# A nanobody on the helices of a tetratricopeptide repeat protein

We start with a nanobody lying across a helical surface of its target, a tetratricopeptide repeat protein from Bacteroidales.

Target: MTLPTEITHLIDKNEIEEAIVAITRLIENSHDNACLFFERGRLFWRLERRRDAISDYARAAELDPSSPAAEALEQAMTIMQFYDKSRYNP

Starting design: QVQLQESGGGLVQAGGSLRLSCAASGRTSSILAMGWFRQAPGKEREFVAAIASKFGLTNYADSVKGRFTISRDNAKNTVYLQMNSLKPEDTAVYYCAAKASRSRSGAYAYWGQGTQVTVSS

Predicted complex (target, then binder):
Amino acid sequence: MTLPTEITHLIDKNEIEEAIVAITRLIENSHDNACLFFERGRLFWRLERRRDAISDYARAAELDPSSPAAEALEQAMTIMQFYDKSRYNP
Amino acid sequence: QVQLQESGGGLVQAGGSLRLSCAASGRTSSILAMGWFRQAPGKEREFVAAIASKFGLTNYADSVKGRFTISRDNAKNTVYLQMNSLKPEDTAVYYCAAKASRSRSGAYAYWGQGTQVTVSS
Repeated sequence: MTLPTEITHLIDKNEIEEAIVAITRLIENSHDNACLFFERGRLFWRLERRRDAISDYARAAELDPSSPAAEALEQAMTIMQFYDKSRYNP
Repeated sequence: QVQLQESGGGLVQAGGSLRLSCAASGRTSSILAMGWFRQAPGKEREFVAAIASKFGLTNYADSVKGRFTISRDNAKNTVYLQMNSLKPEDTAVYYCAAKASRSRSGAYAYWGQGTQVTVSS
């Protein structure tokens, strides 16, 4: 799925909060669109809103198990756990 | 398995910049994330930055946010740490690390041998 040009333009200008607002409005009109949740999750991650990003990735993966969101969720969880020194045999 | 080779360390004045590189070889398709830790003399190893293999996901320690940038060249299986506005407190041995599979605990971390970064005033 391709985001509307309006939203991609906001992202290119680094206006990430505004892009999130715009995607959220689209989600309100299409609650089962996995791609919108996936893309919003990526933007939340850029703002360091990790929990919000993971929640959106999980929702996207639930809506469409073939979506890249399931892999994105695994990658996000791996990054969150990367700093835990007990898991890397300090 | 996976082998990691760091490069780019050295001596730099405070306020300066360095770029570290970490090249991965071996079974690189199994890598989920790569990153950097550092250890100063007499201190515990601490997390610096990590980048996922896909989707451009990154995470940074608070102490380096805004100064360091981690990036990845997928074609070369190499991650970079661009270190700007360096401070004497950044002096440490920097270790590249990789985590391959989440089906097991973090005990599957792979480590490089480390590269020295020294920041003088």

Nobody has measured binding here: every structure and outcome is a computed prediction. Numbering is sequential along each chain, not by an antibody scheme.

The target's Phe82 sits among binder residues Ala33, Phe37, Phe47, Ala50, Ala97 and Lys99. CDR2 covers the target's Gln75 and reaches Trp45, while CDR1 and CDR3 meet its Glu74 and Thr78. Every mutation is made in the binder, on the best design so far, which we call the template.

## The loops along the Glu71–Lys85 stretch of the target

First comes Ser53→Ala + Ala107→Val. Ser53 makes a backbone hydrogen bond to target Gln75, and Ala107 grazes target Arg87. Predicted binding is unchanged, so we keep the starting design. Alanine preserves the bond, which needs no hydroxyl, and Val107 finds no lasting partner.

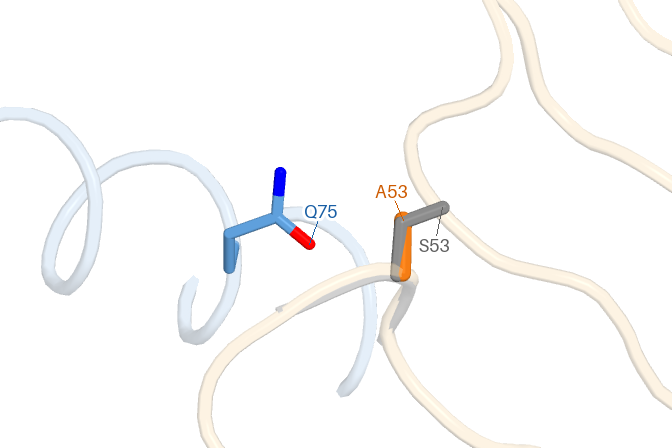
Ser53→Ala beside Gln75, with the old side chain gray, the new one orange and the target blue. The close-ups each come from a single predicted structure, whose polar contacts are dashed; the discussion ignores those that don't recur across predictions.

Next is Ala97→Tyr + Gly106→Asp. Ala97 rests on target Phe82, while Gly106 just brushes Arg87. This design ranks higher and becomes the template. Tyr97 reaches both Phe82 and Lys85, Asp106 forms a salt bridge with that lysine, and binder Arg102 gains a backbone hydrogen bond to Gln81. Fuller packing and charge pairing may both contribute.

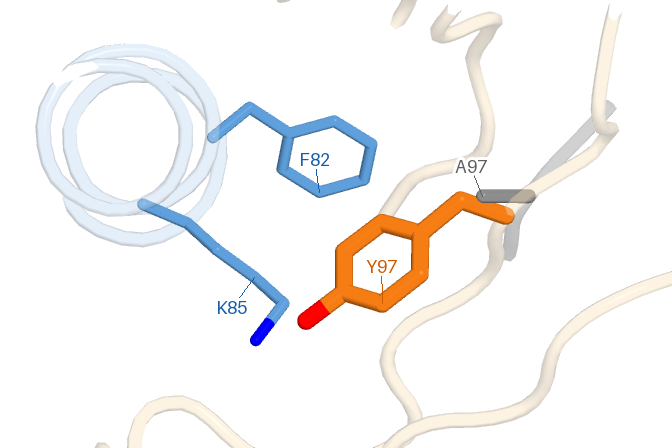
Ala97→Tyr with target Phe82 and Lys85.

In Met34→Ser + Lys54→Ser, the methionine hardly meets target Phe82, whereas the lysine has a salt bridge to Glu71 and a backbone bond to Gln75. We get a predicted gain and carry both forward. Ser54 keeps the backbone bond and adds hydrogen bonds to Glu71 and Gln75. A short polar group may fit better, though Ser34 could share the credit.

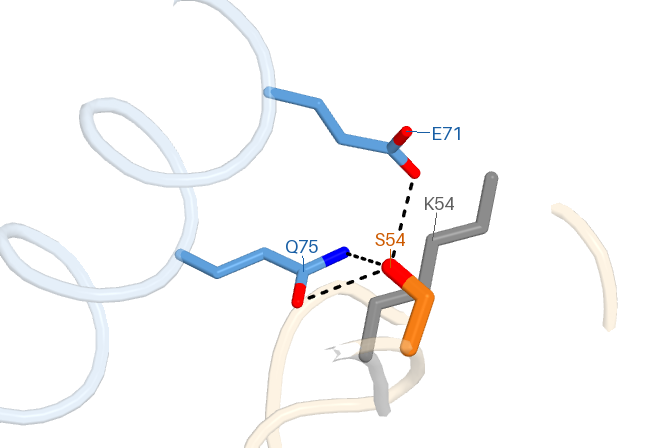
Lys54→Ser with target Glu71 and Gln75.

Now take Thr58→Val + Ser101→Leu. Thr58 bonds through its backbone to target Trp45, and Ser101 skims Thr78. The modelled interaction gets weaker. Val58 retains the bond and Leu101 has no stable contact, so the contacts offer little explanation.

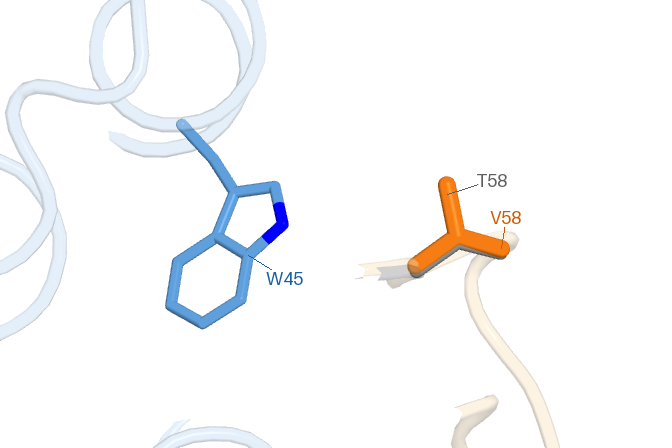
Thr58→Val with target Trp45.

## Around the target's Phe82

Ala98→Ile + Ser103→His changes residues that only graze target Phe82 and Gln81, respectively. The predicted loss is large, and the binder can no longer be placed reliably. Perhaps the added bulk disturbs the shape of CDR3.

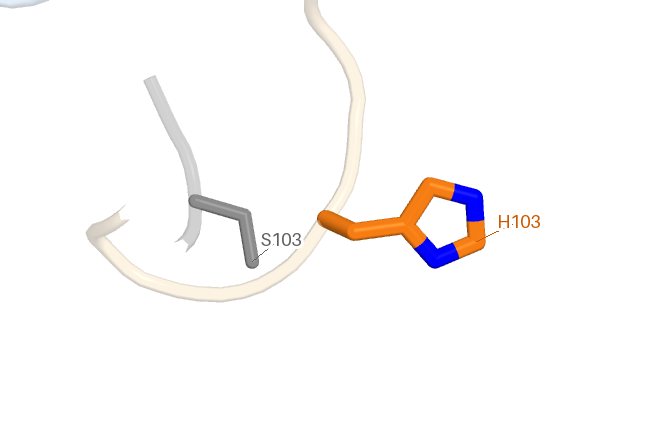
Ser103→His, with the variant laid onto the template's pose.

With Tyr97→Ala + Arg104→Gly, we replace the ring lying on target Phe82 and Lys85, and an arginine paired with Asp84. This ranks far lower, with no dependable binding position. Lost packing and a looser loop are both plausible causes.

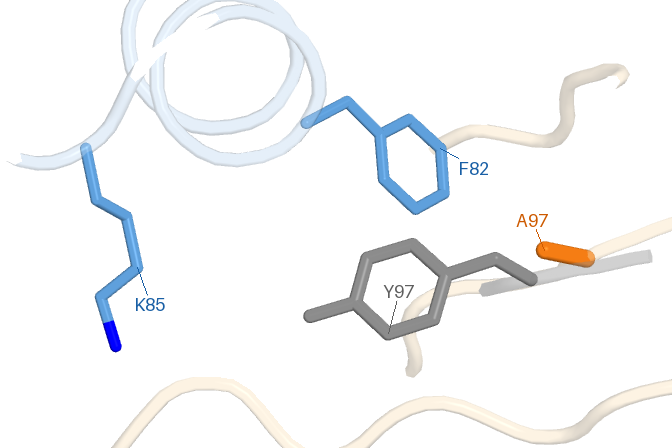
Tyr97→Ala with target Phe82 and Lys85.

Consider Phe55→Leu + Tyr97→Phe. Phe55 nestles among target Phe38, Pro68, Glu71, Ala72 and Gln75, while Tyr97 lies against Phe82 and Lys85. Predicted binding is sharply reduced, and the arrangement of the complex becomes uncertain. The ring at 55, the hydroxyl at 97, or both may matter.

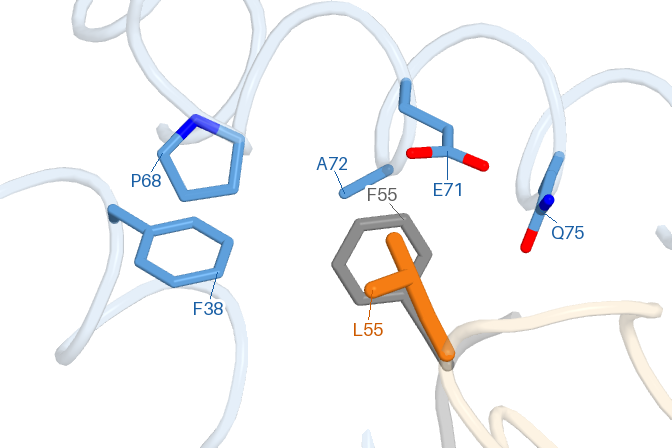
Phe55→Leu among target Phe38, Pro68, Glu71, Ala72 and Gln75.

Ala50→Val comes alone, at a residue touching target Ile79 and Phe82. It is predicted to impair binding severely, and no trustworthy complex emerges. The space probably has no room for two more methyl groups.

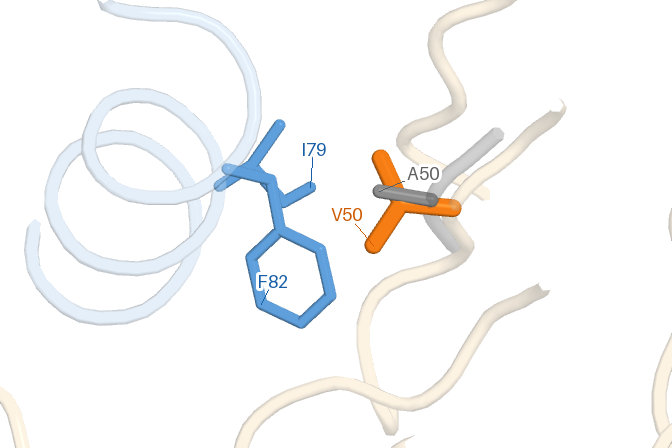
Ala50→Val with target Ile79 and Phe82.

## The CDR2 face and the CDR3 flank

Our next design is Ser54→Tyr + Arg102→Tyr. Ser54 hydrogen-bonds to target Glu71 and Gln75; Arg102 lies on Glu74 and Met77, with a backbone bond to Gln81. It ranks lower. Tyr54 leans on Gln75 but gives up the side-chain hydrogen bonds, a possible cause, while Tyr102 shifts onto Met77 and Thr78.

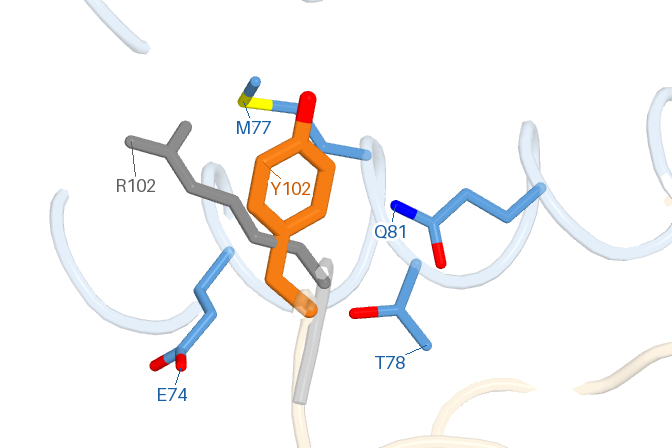
Arg102→Tyr with target Glu74, Met77, Thr78 and Gln81.

Leu57→Met alters a side chain resting on target Trp45 and Ala76. The modelled interaction gets stronger, and Met57 joins the template. It keeps both partners and also reaches the target's Tyr57, Ala72 and Gln75. A flexible, unbranched chain seems to follow this surface more closely.

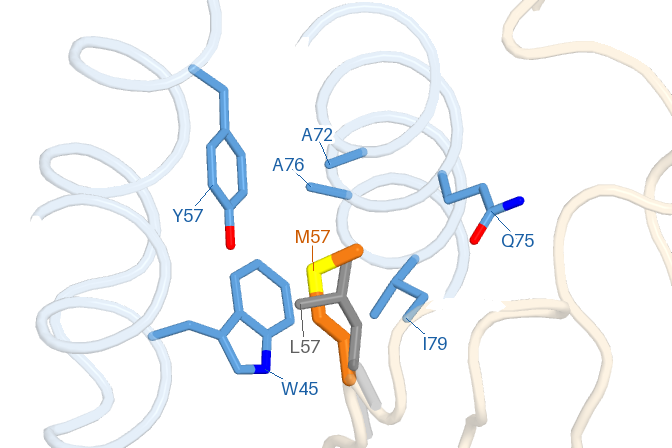
Leu57→Met among target Trp45, Tyr57, Ala72, Gln75, Ala76 and Ile79.

Then we have Ala52→Gln + Asn59→Glu. Ala52 sits against target Gln75, and Asn59 hydrogen-bonds to Arg50 while touching Ile79. A large predicted loss follows, leaving no reliable placement. Glutamate near arginine sounds attractive, but burying charge beside Ile79, or crowding position 52, could outweigh that.

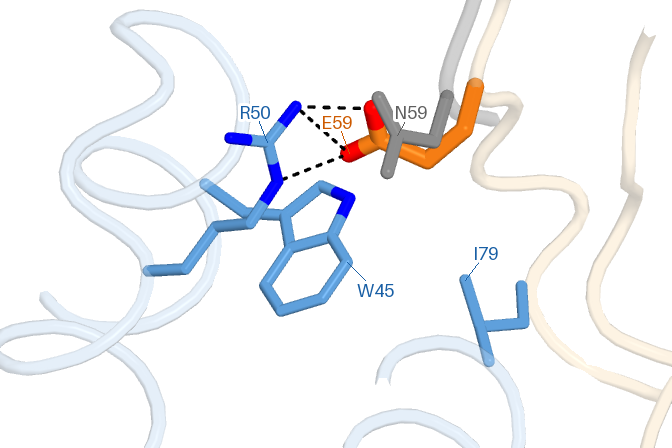
Asn59→Glu with target Trp45, Arg50 and Ile79.

Here is Arg102→Tyr by itself. In this template, the arginine has a salt bridge to target Glu74, besides meeting Met77 and Gln81. The design ranks about level, so Arg102 stays. Tyrosine covers Glu74, Met77 and Thr78 and keeps the backbone bond, apparently an even trade. That points to Tyr54 as the likelier cause of the earlier pair's loss.

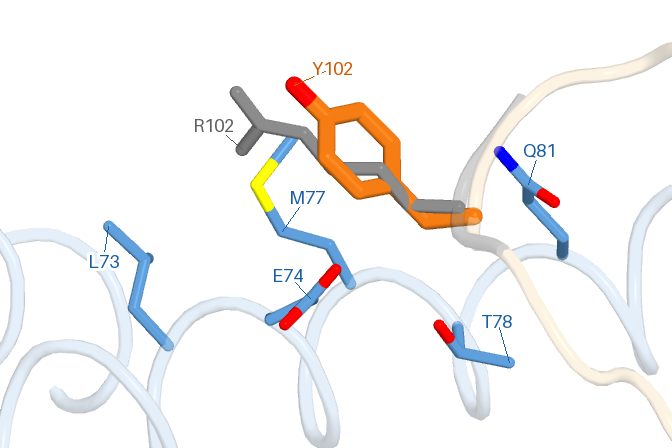
Arg102→Tyr with target Leu73, Glu74, Met77, Thr78 and Gln81.

Tyr97→Ala also appears alone, at the contact with target Phe82 and Lys85. Predicted binding is reduced. Alanine scarcely reaches Phe82, and other contacts go too, including binder Phe37 against Lys85. The tyrosine therefore contributes, probably by filling space and supporting its neighbours.

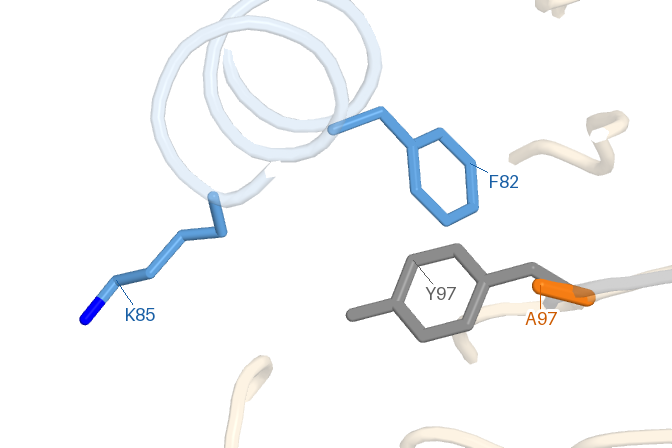
Tyr97→Ala beside target Phe82 and Lys85.

## CDR1 and the neighbouring loops

In Leu32→Phe + Arg104→Asn, the leucine touches target Gln75 and Thr78, and the arginine pairs with Asp84. The modelled interaction gets much weaker. Phe32 adds contact with Glu74, but Asn104 has no salt bridge, and binder Ser54 loses a hydrogen bond to Gln75. The ring may nudge CDR2 out of its fit.

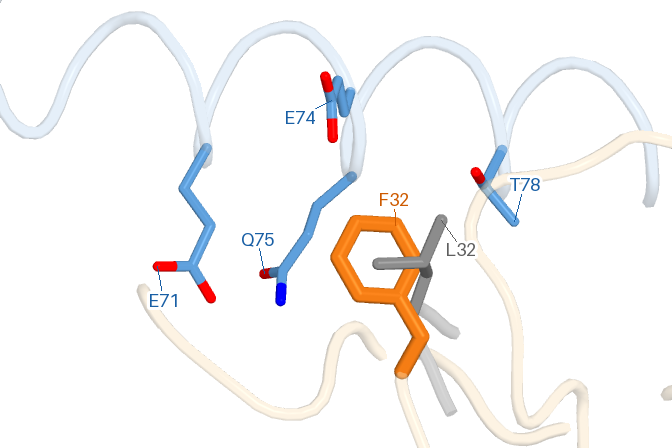
Leu32→Phe with target Glu71, Glu74, Gln75 and Thr78.

What about Arg104→Asn alone, replacing the partner of target Asp84? Predicted binding is essentially unchanged, and the template stands. Asn104 merely brushes Gln81, so the salt bridge looks dispensable, which implicates Phe32 in the previous result.

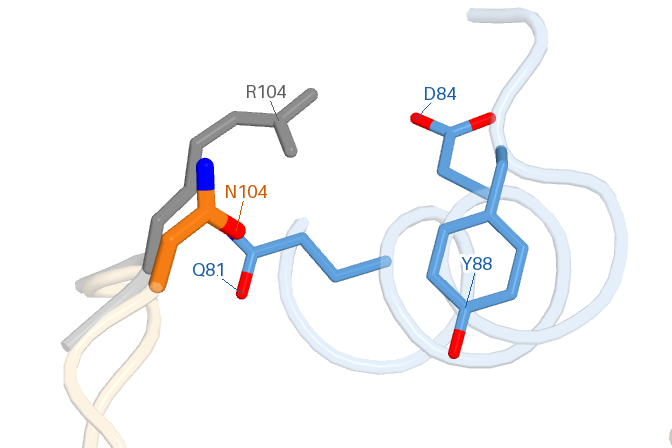
Arg104→Asn with target Gln81, Asp84 and Tyr88.

Leu32→Tyr + Ser34→Pro changes the leucine on target Gln75 and Thr78, and a serine at the fringe of Phe82. This design ranks far lower and has no credible docked position. A ring at 32 may again be too bulky, and proline could distort the strand leaving CDR1.

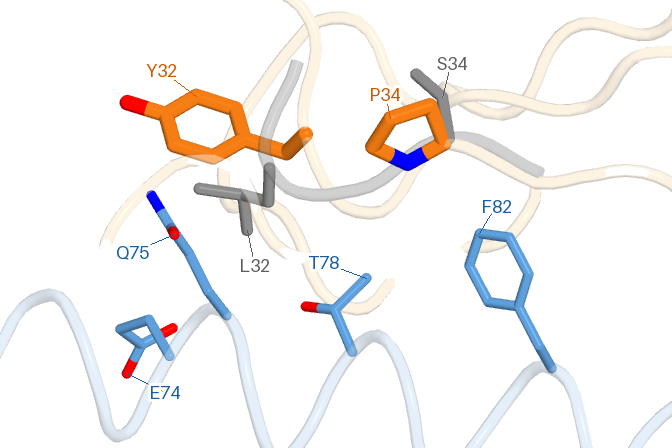
Leu32→Tyr + Ser34→Pro laid onto the template's pose, with target Glu74, Gln75, Thr78 and Phe82.

Ser34→Met + Met57→Phe involves that same serine and the methionine spanning target Trp45, Tyr57, Ala72, Gln75 and Ala76. We see a large predicted loss. Both positions keep their partners, so the contacts don't explain it. A rigid ring at 57 or renewed bulk at 34 could strain the fit.

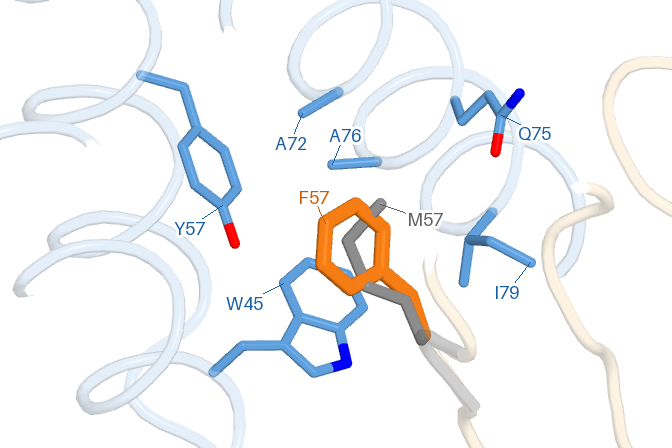
Met57→Phe among target Trp45, Tyr57, Ala72, Gln75, Ala76 and Ile79.

Now consider Ser53→Ala + Gly56→Asp. In this template Ser53 only skims target Gln75, and Gly56 has no persistent contact. Predicted binding is improved, and both mutations are kept. Ala53 regains the backbone bond to Gln75, while Asp56 finds no steady partner. The cause is unclear, since Ala53 was also part of a neutral pair, and that bond returns in other designs without a gain.

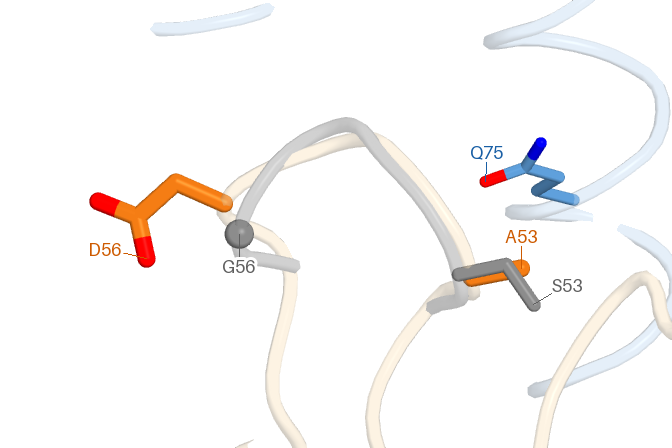
Ser53→Ala + Gly56→Asp with target Gln75.

## What this target wants from a binder

That last design is the best overall, ranking far above the start with a confidently predicted interface. It carries Met34→Ser + Ser53→Ala + Lys54→Ser + Gly56→Asp + Leu57→Met + Ala97→Tyr + Gly106→Asp.

Final design: QVQLQESGGGLVQAGGSLRLSCAASGRTSSILASGWFRQAPGKEREFVAAIAASFDMTNYADSVKGRFTISRDNAKNTVYLQMNSLKPEDTAVYYCYAKASRSRSDAYAYWGQGTQVTVSS

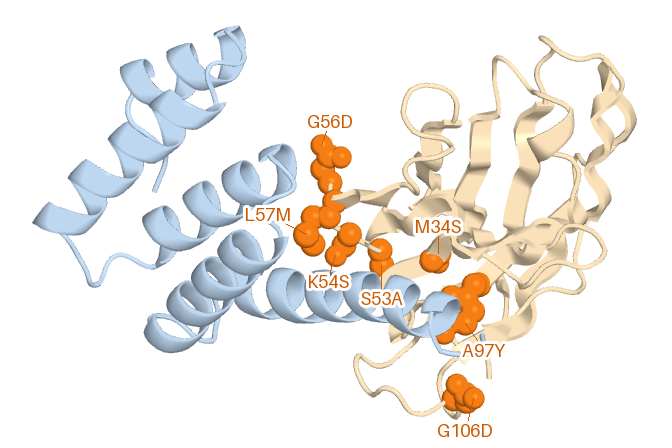
The final complex, target pale blue and binder pale orange, with side chains that differ from the start as orange spheres.

The predictions favor a close enclosure for target Phe82, built from binder Phe37 and Phe47, a small alanine at 50 and tyrosine at 97. Around target Gln75, they favor leucine at binder position 32, a short polar residue at 54 and flexible methionine at 57. They also support keeping small residues at 34 and 52, aromatic Phe55, neutral Asn59 by target Arg50, and Asp106 opposite target Lys85, though that evidence comes only from paired mutations.

The salt bridges from binder positions 102 and 104 each appear replaceable. The changes to avoid are extra bulk at 50, trimming 97 to alanine, and probably rings at 32 and 54. On this surface, predicted binding seems to depend most on side chains whose size and shape match the space available.